User: The target is a DUF3168 domain-containing protein from Microbacteriaceae.

Target sequence: MAEVIIAPDAEGRAVAYLKARFTALGDSAKVGTKFPATGSSRFVRVVRAGGVSELAYDHPRLVFICSGSSSVTAERLCSLTRALVLAWARLSDDVTRVQDAGDMAYVPDPDSGQDRYQFAVQVDMKMSAI

Starting antibody Fv, numbered sequentially along its heavy (HC) and light (LC) chains: VH: EVKLVESGGGLGQPGGSLRLSCATSGFTFKKSAMNWARQPPGKALEWLGFISDEDDDGTTEYSASVKGRFTISRDNSQGILYLQMNTLRAEDSATYYCARLGDDPYNYWGQGTSVTVSS VL: DVLMTQTPLSLPVSLGDQASISCRFSQSLLPLELFIYPEWYLQKSGQSPKLLIYKNSNRYSGVPDRFSGSGSGTDFTLKISRVEAEDLGVYYCFQRFAAPPTFGGGTKLEIK

Backbone model:
């Protein structure tokens, strides 16, 4: 029977990676694919904003949106998250390459005014067999 | 007063299993990531793995030396951390510590429990 | 894994001496070196480790100011300005930024 090959859950893998890194650091920041309803202070949202799949590899573009109780705390979380994400290929077998896709940008939530910073990367990942 | 008390150590057989427990008190266990480390007699400390707090659904990470053989779990209602040690090897002989590895004031270590795996 | 090499392995001193212990990372984590957070632990004979320094240079509560941490890049140092008997034991550096977290090999501070 032939193996089934699917695109990896790029958002899920990024969330798992960052949760493990923040846990290792003893950092209280939380990570997910949606901001919590309560508007909690230190949160990282991961969003897949495109990318292409090839036979053996997926090439997602991932955006990381980092919130805080102030612009300073949001910027600090974003800077740490970006450092961790740029090191992802060196620190994990999940990915083969991570490329910077732009510098950090301040993008406050238009509805609540919550301070947020974001950045994007281009990632190369192996396709999963099921 | 924060307390971490390991138990369940003792003599094991190669290829066998042991389960260590770490009873905790004096802090909000379910909101704390927890770690296991070990120290063979006369040798350096070795980090073994962690388990995240309840907000991250108890996600685990392991050192290469124990991955696939050891499992970390937690009981948040009782405040107990566990280390399930399977496929024991002689090199697993060590003092085992549970720990919270936070910044000040959240760095806590137990007193350790001794495991000896005889041939 | 990121290896951390501690030197010296053994450091004999007289009480009142200045002591210096080195920890070197096996690889640069550029551009991430600003986020390297080496920690320093002391383990006295028969005891569990105690955290002295976190995030390179912050002293844990109750740690005397004769302990200081410094360094950057791949090279980090713990200094004890005036060694007291209570400072004797094995010192470990520790990192938890790079996966997996790792301890250094230890430096035994002991009386000449």
């Amino acid at each position: 029977m032939a193996e089934v090959i699917i695109a990896p859950d790029a958002e899920g893998r990024a969330v798992a990676y960052l949760k493990a890194r923040f846990t290792a650091l003893g950092d209280s920041a939380k990570v997910g694919t949606k901001f919590p309803a309560t508007g909690s202070s230190r949160f990282v949202r991961v969003v897949r904003a495109g990318g292409v799949s090839e036979l053996a590899y997926d090439h997602p573009r991932l955006v990381f949106i980092c919130s805080g109780s102030s612009s300073v705390t949001a910027e600090r979380l974003c800077s740490l998250t970006r450092a961790l994400v740029l090191a992802w290929a060196r620190l994990s077998d999940d990915v083969t390459r991570v490329q910077d896709a732009g510098d950090m940008a301040y993008v406050p939530d238009p509805d609540s005014g919550q301070d947020r910073y974001q950045f994007a990367v281009q990632v190369d990942m192996k396709m999963s067999a099921i | 007063e924060v307390k971490l008390v390991e138990s369940g150590g003792g003599l094991g057989q190669p290829g066998g299993s042991l389960r260590l427990s770490c009873a905790t008190s004096g802090f909000t266990f379910k909101k704390s990531a927890m770690n296991w480390a070990r120290q063979p007699p006369g040798k350096a400390l070795e980090w073994l793995g962690f388990i995240s707090d309840e907000d991250d659904d108890g996600t685990t990470e392991y050192s290469a030396s124990v991955k696939g053989r050891f499992t970390i779990s937690r009981d948040n209602s009782q405040g107990i951390l566990y280390l399930q040690m399977n496929t024991l090897r002689a090199e697993d002989s060590a003092t085992y510590y549970c720990a919270r590895l936070g910044d000040d004031p959240y760095n806590y270590w137990g007193q350790g429990t001794s495991v000896t795996v005889s041939s | 894994d990121v290896l951390m090499t501690q030197t010296p392995l053994s450091l004999p001193v007289s009480l009142g001496d200045q002591a210096s212990i080195s920890c070197r990372f096996s690889q640069s984590l550029l551009p991430l070196e600003l986020f390297i957070y080496p920690e320093w632990y002391l383990q006295k004979s028969g005891q569990s480790p105690k955290l002295l320094i976190y995030k390179n240079s912050n002293r844990y509560s109750g740690v005397p100011d004769r302990f200081s941490g410094s360094g950057s890049g791949t090279d980090f140092t713990l200094k004890i300005s005036r060694v007291e008997a209570e400072d004797l034991g094995v010192y470990y550096c520790f990192q938890r930024f790079a996966a997996p977290p790792t301890f250094g090999g230890g430096t035994k501070l002991e009386i000449k």

Advisor: Every structure and outcome here is predicted; none is measured.

User: If HC serine 52 to alanine, HC glycine 102 to threonine, LC phenylalanine 97 to isoleucine and LC alanine 99 to serine were made, would binding suffer?

Advisor: No, predicted binding improves, making this the parent for further mutations. HC Thr102 reaches target Gly26, where glycine has no steady contact. LC Ile97 trades phenylalanine's contact with target Leu84 for a backbone hydrogen bond to target Arg21. HC Ala52 eases off target Thr23, and LC Ser99 stays peripheral. No single mutation can take the credit.

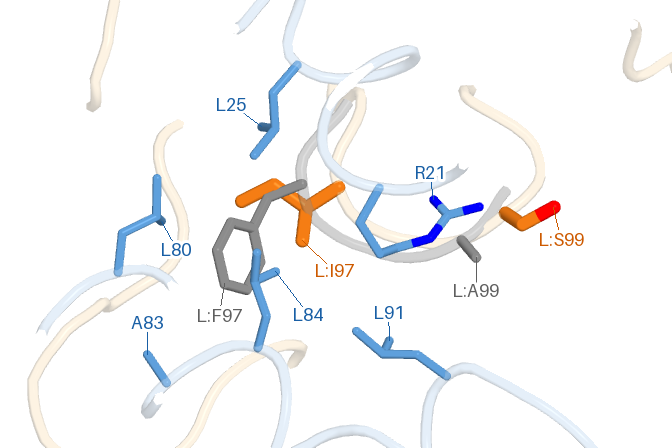
LC phenylalanine 97 to isoleucine and alanine 99 to serine near target Arg21 and Leu84, with old side chains gray, new ones orange and target residues blue. The close-ups each come from a single predicted structure, whose polar contacts are dashed; only those that persist from model to model count as bonds in the text.

User: Tag the variant with HC aspartate 56 to asparagine and LC glutamate 33 to glutamine: better, worse or tie.

Advisor: Worse, by prediction, so the parent stays. HC Asp56 lies against target Lys19 and forms a salt bridge with target Lys30. Neutral asparagine loses that bridge, and HC Asp53 loses its own, although HC Asp57 gains one to target Lys19. LC position 33 makes no steady contact either way, so the lost HC charge is the likelier cause.

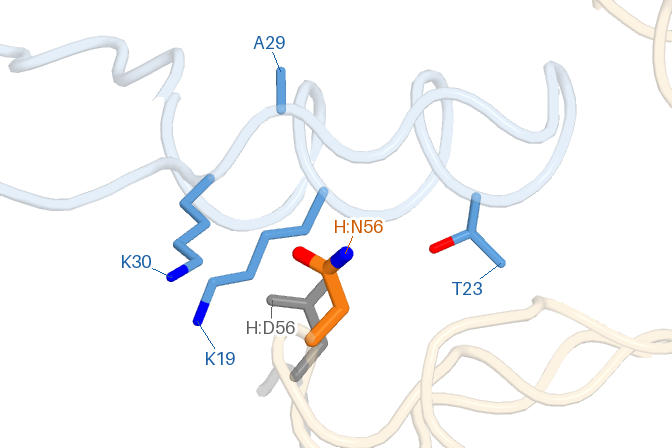
HC aspartate 56 to asparagine, near target Lys19 and Lys30.

User: Would you expect LC leucine 29 to phenylalanine and LC alanine 98 to leucine to loosen the binder's hold?

Advisor: No, the modelled hold tightens, and both carry forward. LC Phe29 rests against target Arg90, replacing a backbone hydrogen bond; an aromatic ring plausibly suits arginine's flat, charged end. LC Leu98 has no steady contact. Nearby, LC Phe35 gains target Leu80, and LC Ile97 gains target Leu25 while losing its bond to target Arg21.

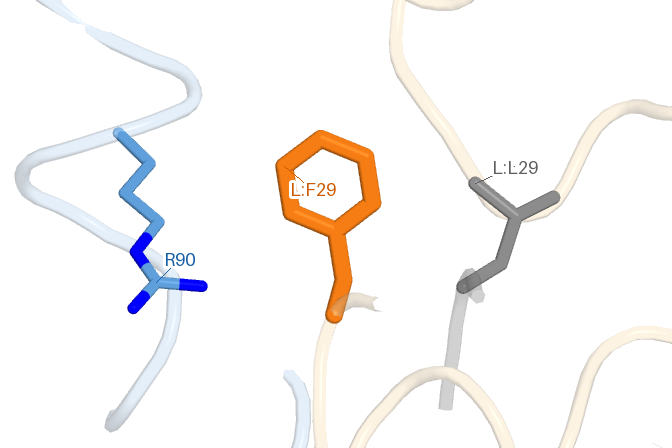
LC leucine 29 to phenylalanine beside target Arg90, with the old binder laid onto the new pose.

User: Can you tell me whether HC aspartate 103 to glutamate, LC leucine 30 to proline and LC proline 31 to glutamate improve or worsen binding?

Advisor: They improve predicted binding, giving a new parent. LC Glu31 keeps proline's contact with target Leu86, exchanges target Ala83 for Ala87 and adds a salt bridge to target Arg90, which LC Pro30 only grazes. HC position 103, previously unengaged, bonds backbone to backbone with target Gly26. These gains seem to outweigh placing its negative charge near target Asp27.

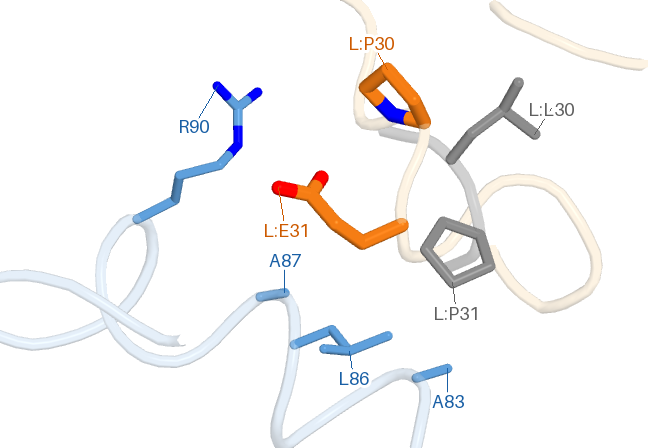
LC proline 31 to glutamate and leucine 30 to proline, near target Leu86, Ala87 and Arg90.

User: True or false: HC alanine 33 to tyrosine, HC aspartate 55 to proline, LC arginine 96 to serine and LC serine 99 to asparagine would boost affinity.

Advisor: False; predicted affinity falls sharply, and the parent stays. The variant cannot be placed reliably, so its contacts are unknown. In the parent, LC Arg96 bonds to the backbone of target Ala24 and Leu25, and HC Asp55 touches target Lys30. Disturbing these may contribute.

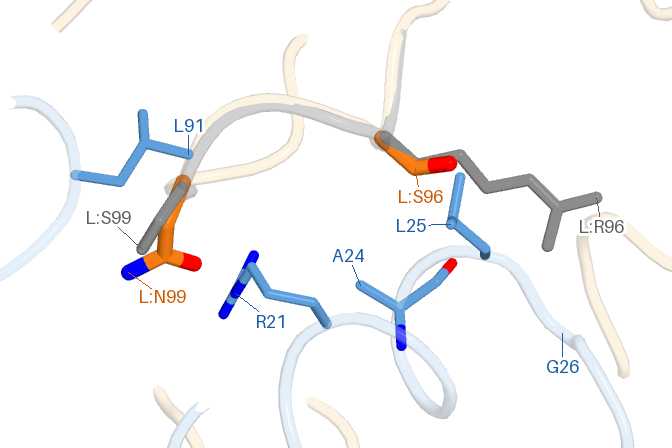
LC arginine 96 to serine and serine 99 to asparagine near target Arg21, Ala24 and Leu25, with the variant laid onto the parent's pose.

User: If LC phenylalanine 29 to tyrosine and LC arginine 96 to serine were made, would binding suffer?

Advisor: Yes, predicted binding suffers, so neither is kept. LC Tyr29 still meets target Arg90. LC Ser96 keeps the hydrogen bond to target Ala24 but loses arginine's packing and its bond to target Leu25, while HC Glu103 loses its bond to target Gly26. Serine's short reach is a likely cause, though this trial does not isolate it.

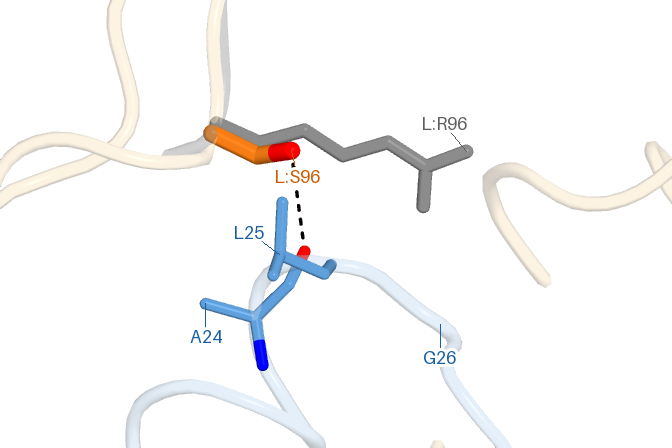
LC arginine 96 to serine, near target Ala24, Leu25 and Gly26.

User: Would you expect HC phenylalanine 50 to glutamine, LC leucine 32 to threonine, LC phenylalanine 35 to alanine and LC proline 101 to serine to loosen the hold?

Advisor: Yes, the predicted hold loosens greatly, with no trustworthy binding geometry. The parent stays. Its HC Phe50 covers target Ala20, Thr23 and Ala24, while LC Leu32 and Phe35 cover the target helix around Ala83. Smaller or more polar side chains probably sacrifice that hydrophobic packing.

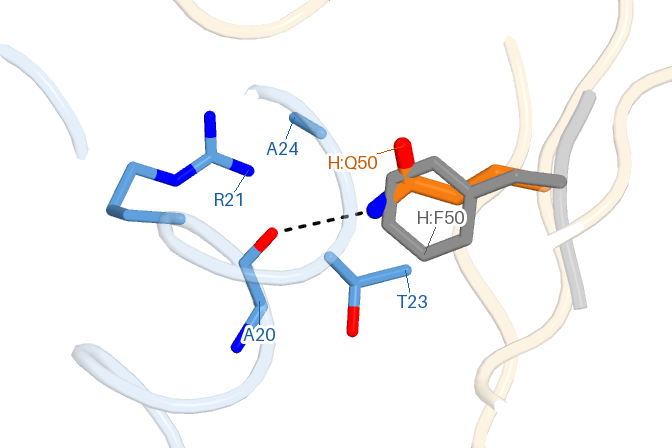
HC phenylalanine 50 to glutamine, near target Ala20, Thr23 and Ala24.

User: Do HC tyrosine 106 to leucine and LC phenylalanine 35 to tyrosine improve or worsen binding?

Advisor: They improve computed binding, and both join the parent. LC Tyr35 preserves the ring's contacts with target Ser79, Leu80 and Ala83 and adds a hydrogen bond to that leucine's backbone. HC position 106 has no steady contact before or after, but could act indirectly. HC Thr59 gains target Ala20, HC Glu103 bonds to target Leu25's backbone, and HC Asp57 loses a bridge to target Lys19.

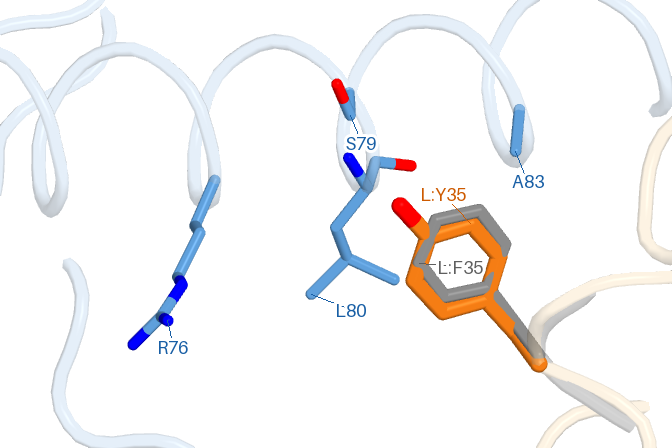
LC phenylalanine 35 to tyrosine, near target Ser79, Leu80 and Ala83.

User: True or false: HC phenylalanine 50 to tryptophan, HC aspartate 56 to glutamine, HC threonine 102 to serine and LC arginine 96 to lysine would boost affinity.

Advisor: False; predicted affinity drops steeply, and none is kept. HC Gln56 bonds to target Ala29's backbone, but HC positions 53 and 56 lose their bridges to target Lys30. LC Lys96 lacks arginine's hydrogen bonds, suggesting that charge alone is insufficient there. HC Trp50 loses target Ala24, and HC Ser102 remains marginal.

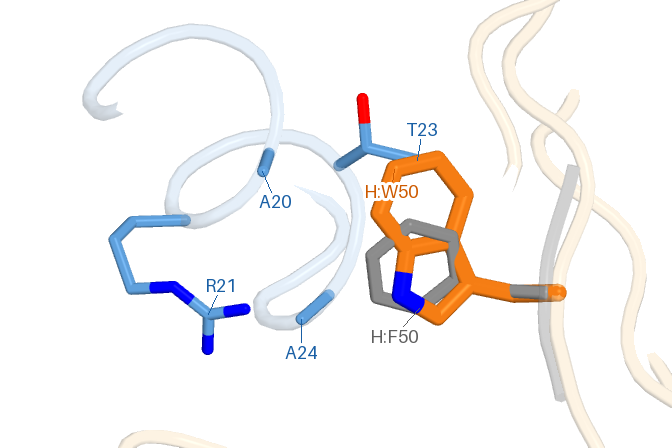
HC phenylalanine 50 to tryptophan, near target Ala20, Thr23 and Ala24.

User: True or false: HC phenylalanine 50 to tryptophan with HC aspartate 55 to asparagine would raise affinity.

Advisor: False; computed affinity goes down, and the parent stays. Both positions keep their target partners, but HC Ala52 loses target Thr23 and HC Thr59 loses target Ala20. The larger ring may displace its neighbors, though the lost charge could also matter.

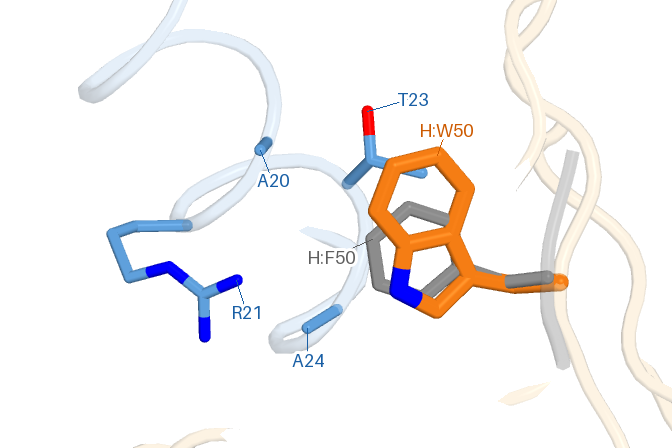
HC phenylalanine 50 to tryptophan, beside target Ala20, Arg21, Thr23 and Ala24.

User: If HC alanine 33 to methionine, HC leucine 101 to isoleucine, LC phenylalanine 29 to tyrosine and LC isoleucine 97 to leucine were made, would binding suffer?

Advisor: Yes, it is predicted to suffer, so the parent stands. LC Tyr29 loses target Leu91, LC Leu97 loses target Leu84, and LC Arg96 no longer nestles against target Ala24. HC Ile101 stays marginal. The lost packing seems to outweigh HC Met33's fuller contact with target Thr23 and Gly26.

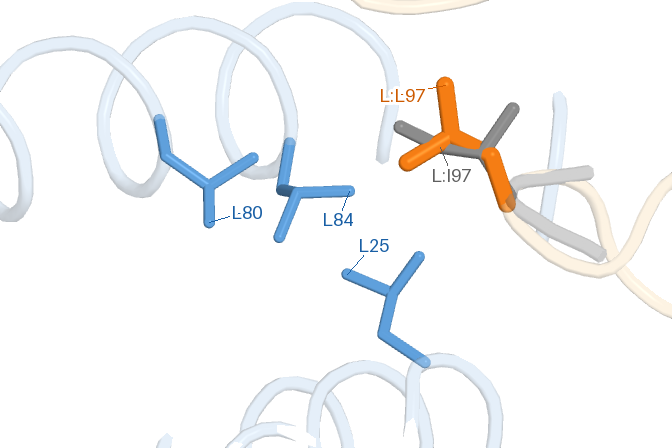
LC isoleucine 97 to leucine, near target Leu25, Leu80 and Leu84.

User: Tag this variant better, worse or tie: HC threonine 59 to phenylalanine, HC glutamate 103 to lysine, LC leucine 98 to glycine and LC serine 99 to glutamate.

Advisor: A predicted tie, leaving the parent in place. HC Lys103 turns a like-charge encounter with target Asp27 into a salt bridge but approaches target Arg42. LC Glu99 bridges to target Arg21, HC Phe59 keeps threonine's partners, and LC Gly98 largely gives up the parent's contact with target Leu91. Gains and losses may cancel.

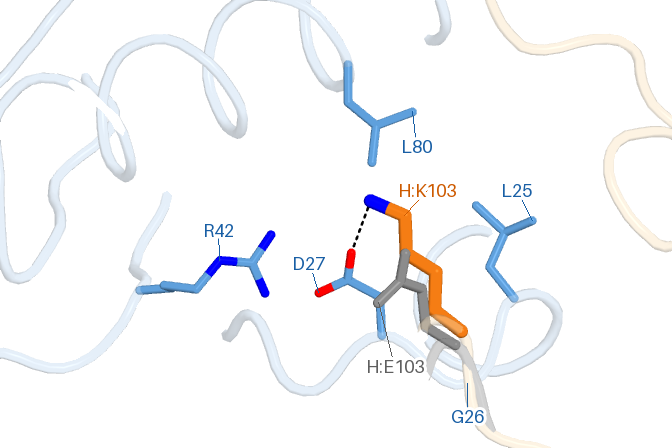
HC glutamate 103 to lysine, near target Asp27 and Arg42.

User: Would you expect HC aspartate 56 to glutamine, HC threonine 102 to serine, LC phenylalanine 29 to asparagine and LC tyrosine 35 to valine to loosen the hold?

Advisor: Yes, the modelled hold is far looser, and none is kept. No dependable complex emerges. Removing an acid facing target Lys30, along with the rings facing target Arg90 and Leu80, plausibly weakens several anchors at once.

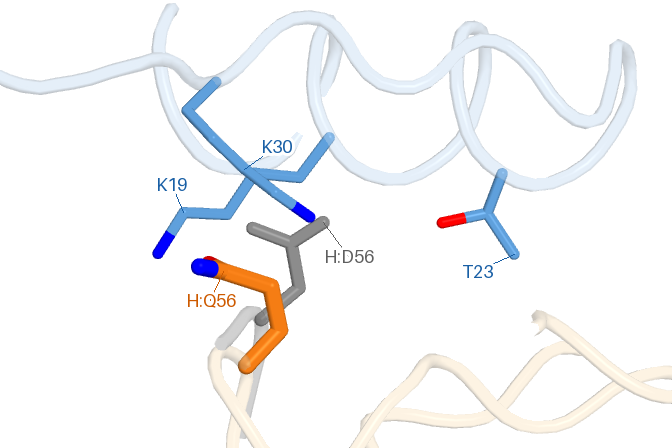
HC aspartate 56 to glutamine near target Lys19 and Lys30, with the variant laid onto the parent's pose.

User: Can you tell me whether HC aspartate 56 to phenylalanine and LC glutamate 31 to aspartate improve or worsen binding?

Advisor: They greatly worsen predicted binding, so the parent stays. HC Phe56 touches target Lys19 and Phe22 but cannot bridge to target Lys30, although HC Asp55 now does. LC Asp31 loses target Ala87 and the bridge to target Arg90, perhaps because it is shorter. Either mutation could dominate.

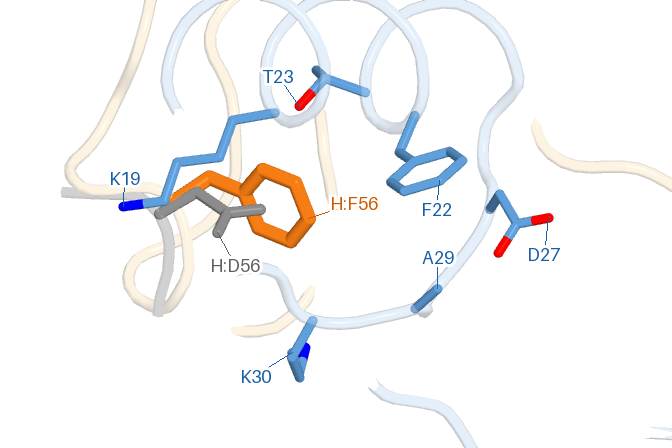
HC aspartate 56 to phenylalanine, near target Lys19, Phe22 and Lys30.

User: True or false: HC leucine 101 to isoleucine and LC proline 38 to valine would boost affinity.

Advisor: False; predicted affinity stays about level, and the parent remains. Neither position makes substantial target contact. HC Glu103 loses its backbone bonds to target Leu25 and Gly26 but also escapes target Asp27's like charge, which may compensate.

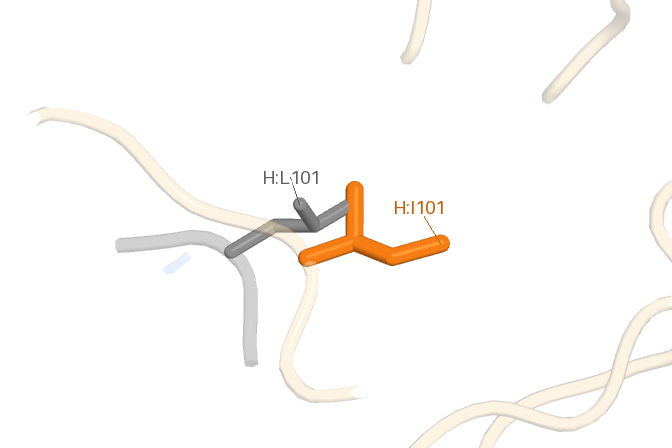
HC leucine 101 to isoleucine, with no target residue close enough to draw.

User: If HC alanine 33 to threonine and HC alanine 52 to asparagine were made, would binding suffer?

Advisor: Yes, predicted binding suffers badly, and neither is kept. Both side chains touch target Thr23, and asparagine adds a hydrogen bond to it. However, HC Phe50 and Thr59 lose target Ala20, and HC Glu103 loses its bond to target Leu25. The added bulk may shift the binder against this helix.

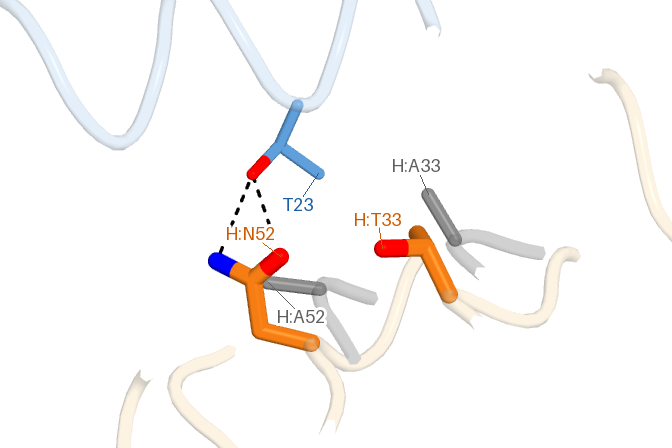
HC alanine 52 to asparagine and alanine 33 to threonine, beside target Thr23.

User: Which design is best overall, and what does this target want?

Advisor: The parent from the eighth trial is best, and is predicted to bind far better than the start.

Its sequence: VH: EVKLVESGGGLGQPGGSLRLSCATSGFTFKKSAMNWARQPPGKALEWLGFIADEDDDGTTEYSASVKGRFTISRDNSQGILYLQMNTLRAEDSATYYCARLTEDPLNYWGQGTSVTVSS VL: DVLMTQTPLSLPVSLGDQASISCRFSQSFPELELYIYPEWYLQKSGQSPKLLIYKNSNRYSGVPDRFSGSGSGTDFTLKISRVEAEDLGVYYCFQRILSPPTFGGGTKLEIK

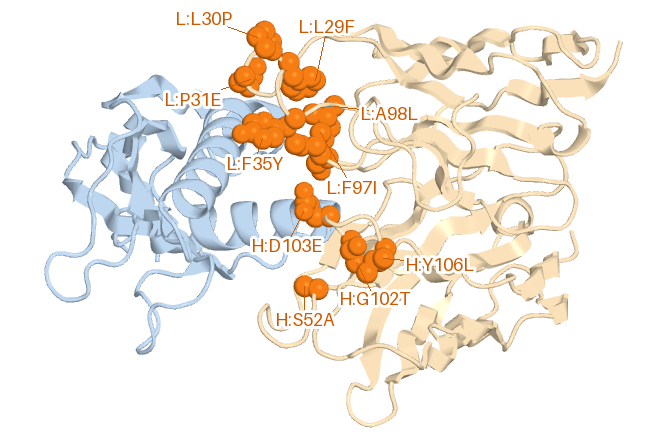
The whole final complex, with the target pale blue, the binder pale orange and side chains that differ from the start as orange spheres.

Along the target helix from Ser79 to Leu91, the predictions favor hydrophobic coverage with well-placed polar groups: LC Phe29 against target Arg90 and Leu91, a long acid at LC 31 for target Arg90, and LC Leu32 and Tyr35 around target Ala83. LC Ile97 spans target Leu25 and Leu84, while LC Arg96 bonds to the backbone of target Ala24 and Leu25.

On HC, they favor Phe50 and a small residue at 52 against target Thr23, and acids at 53 and 56 facing target Lys30. HC Glu61, never varied, pairs with target Arg21, and HC Glu103 meets the target's loop backbone to backbone.

They disfavor variants that neutralize HC Asp56, replace LC Arg96 or HC Phe50, strip the LC rings or crowd target Thr23, and new salt bridges do not guarantee a gain. Because every trial combines mutations, each single-position preference remains an inference.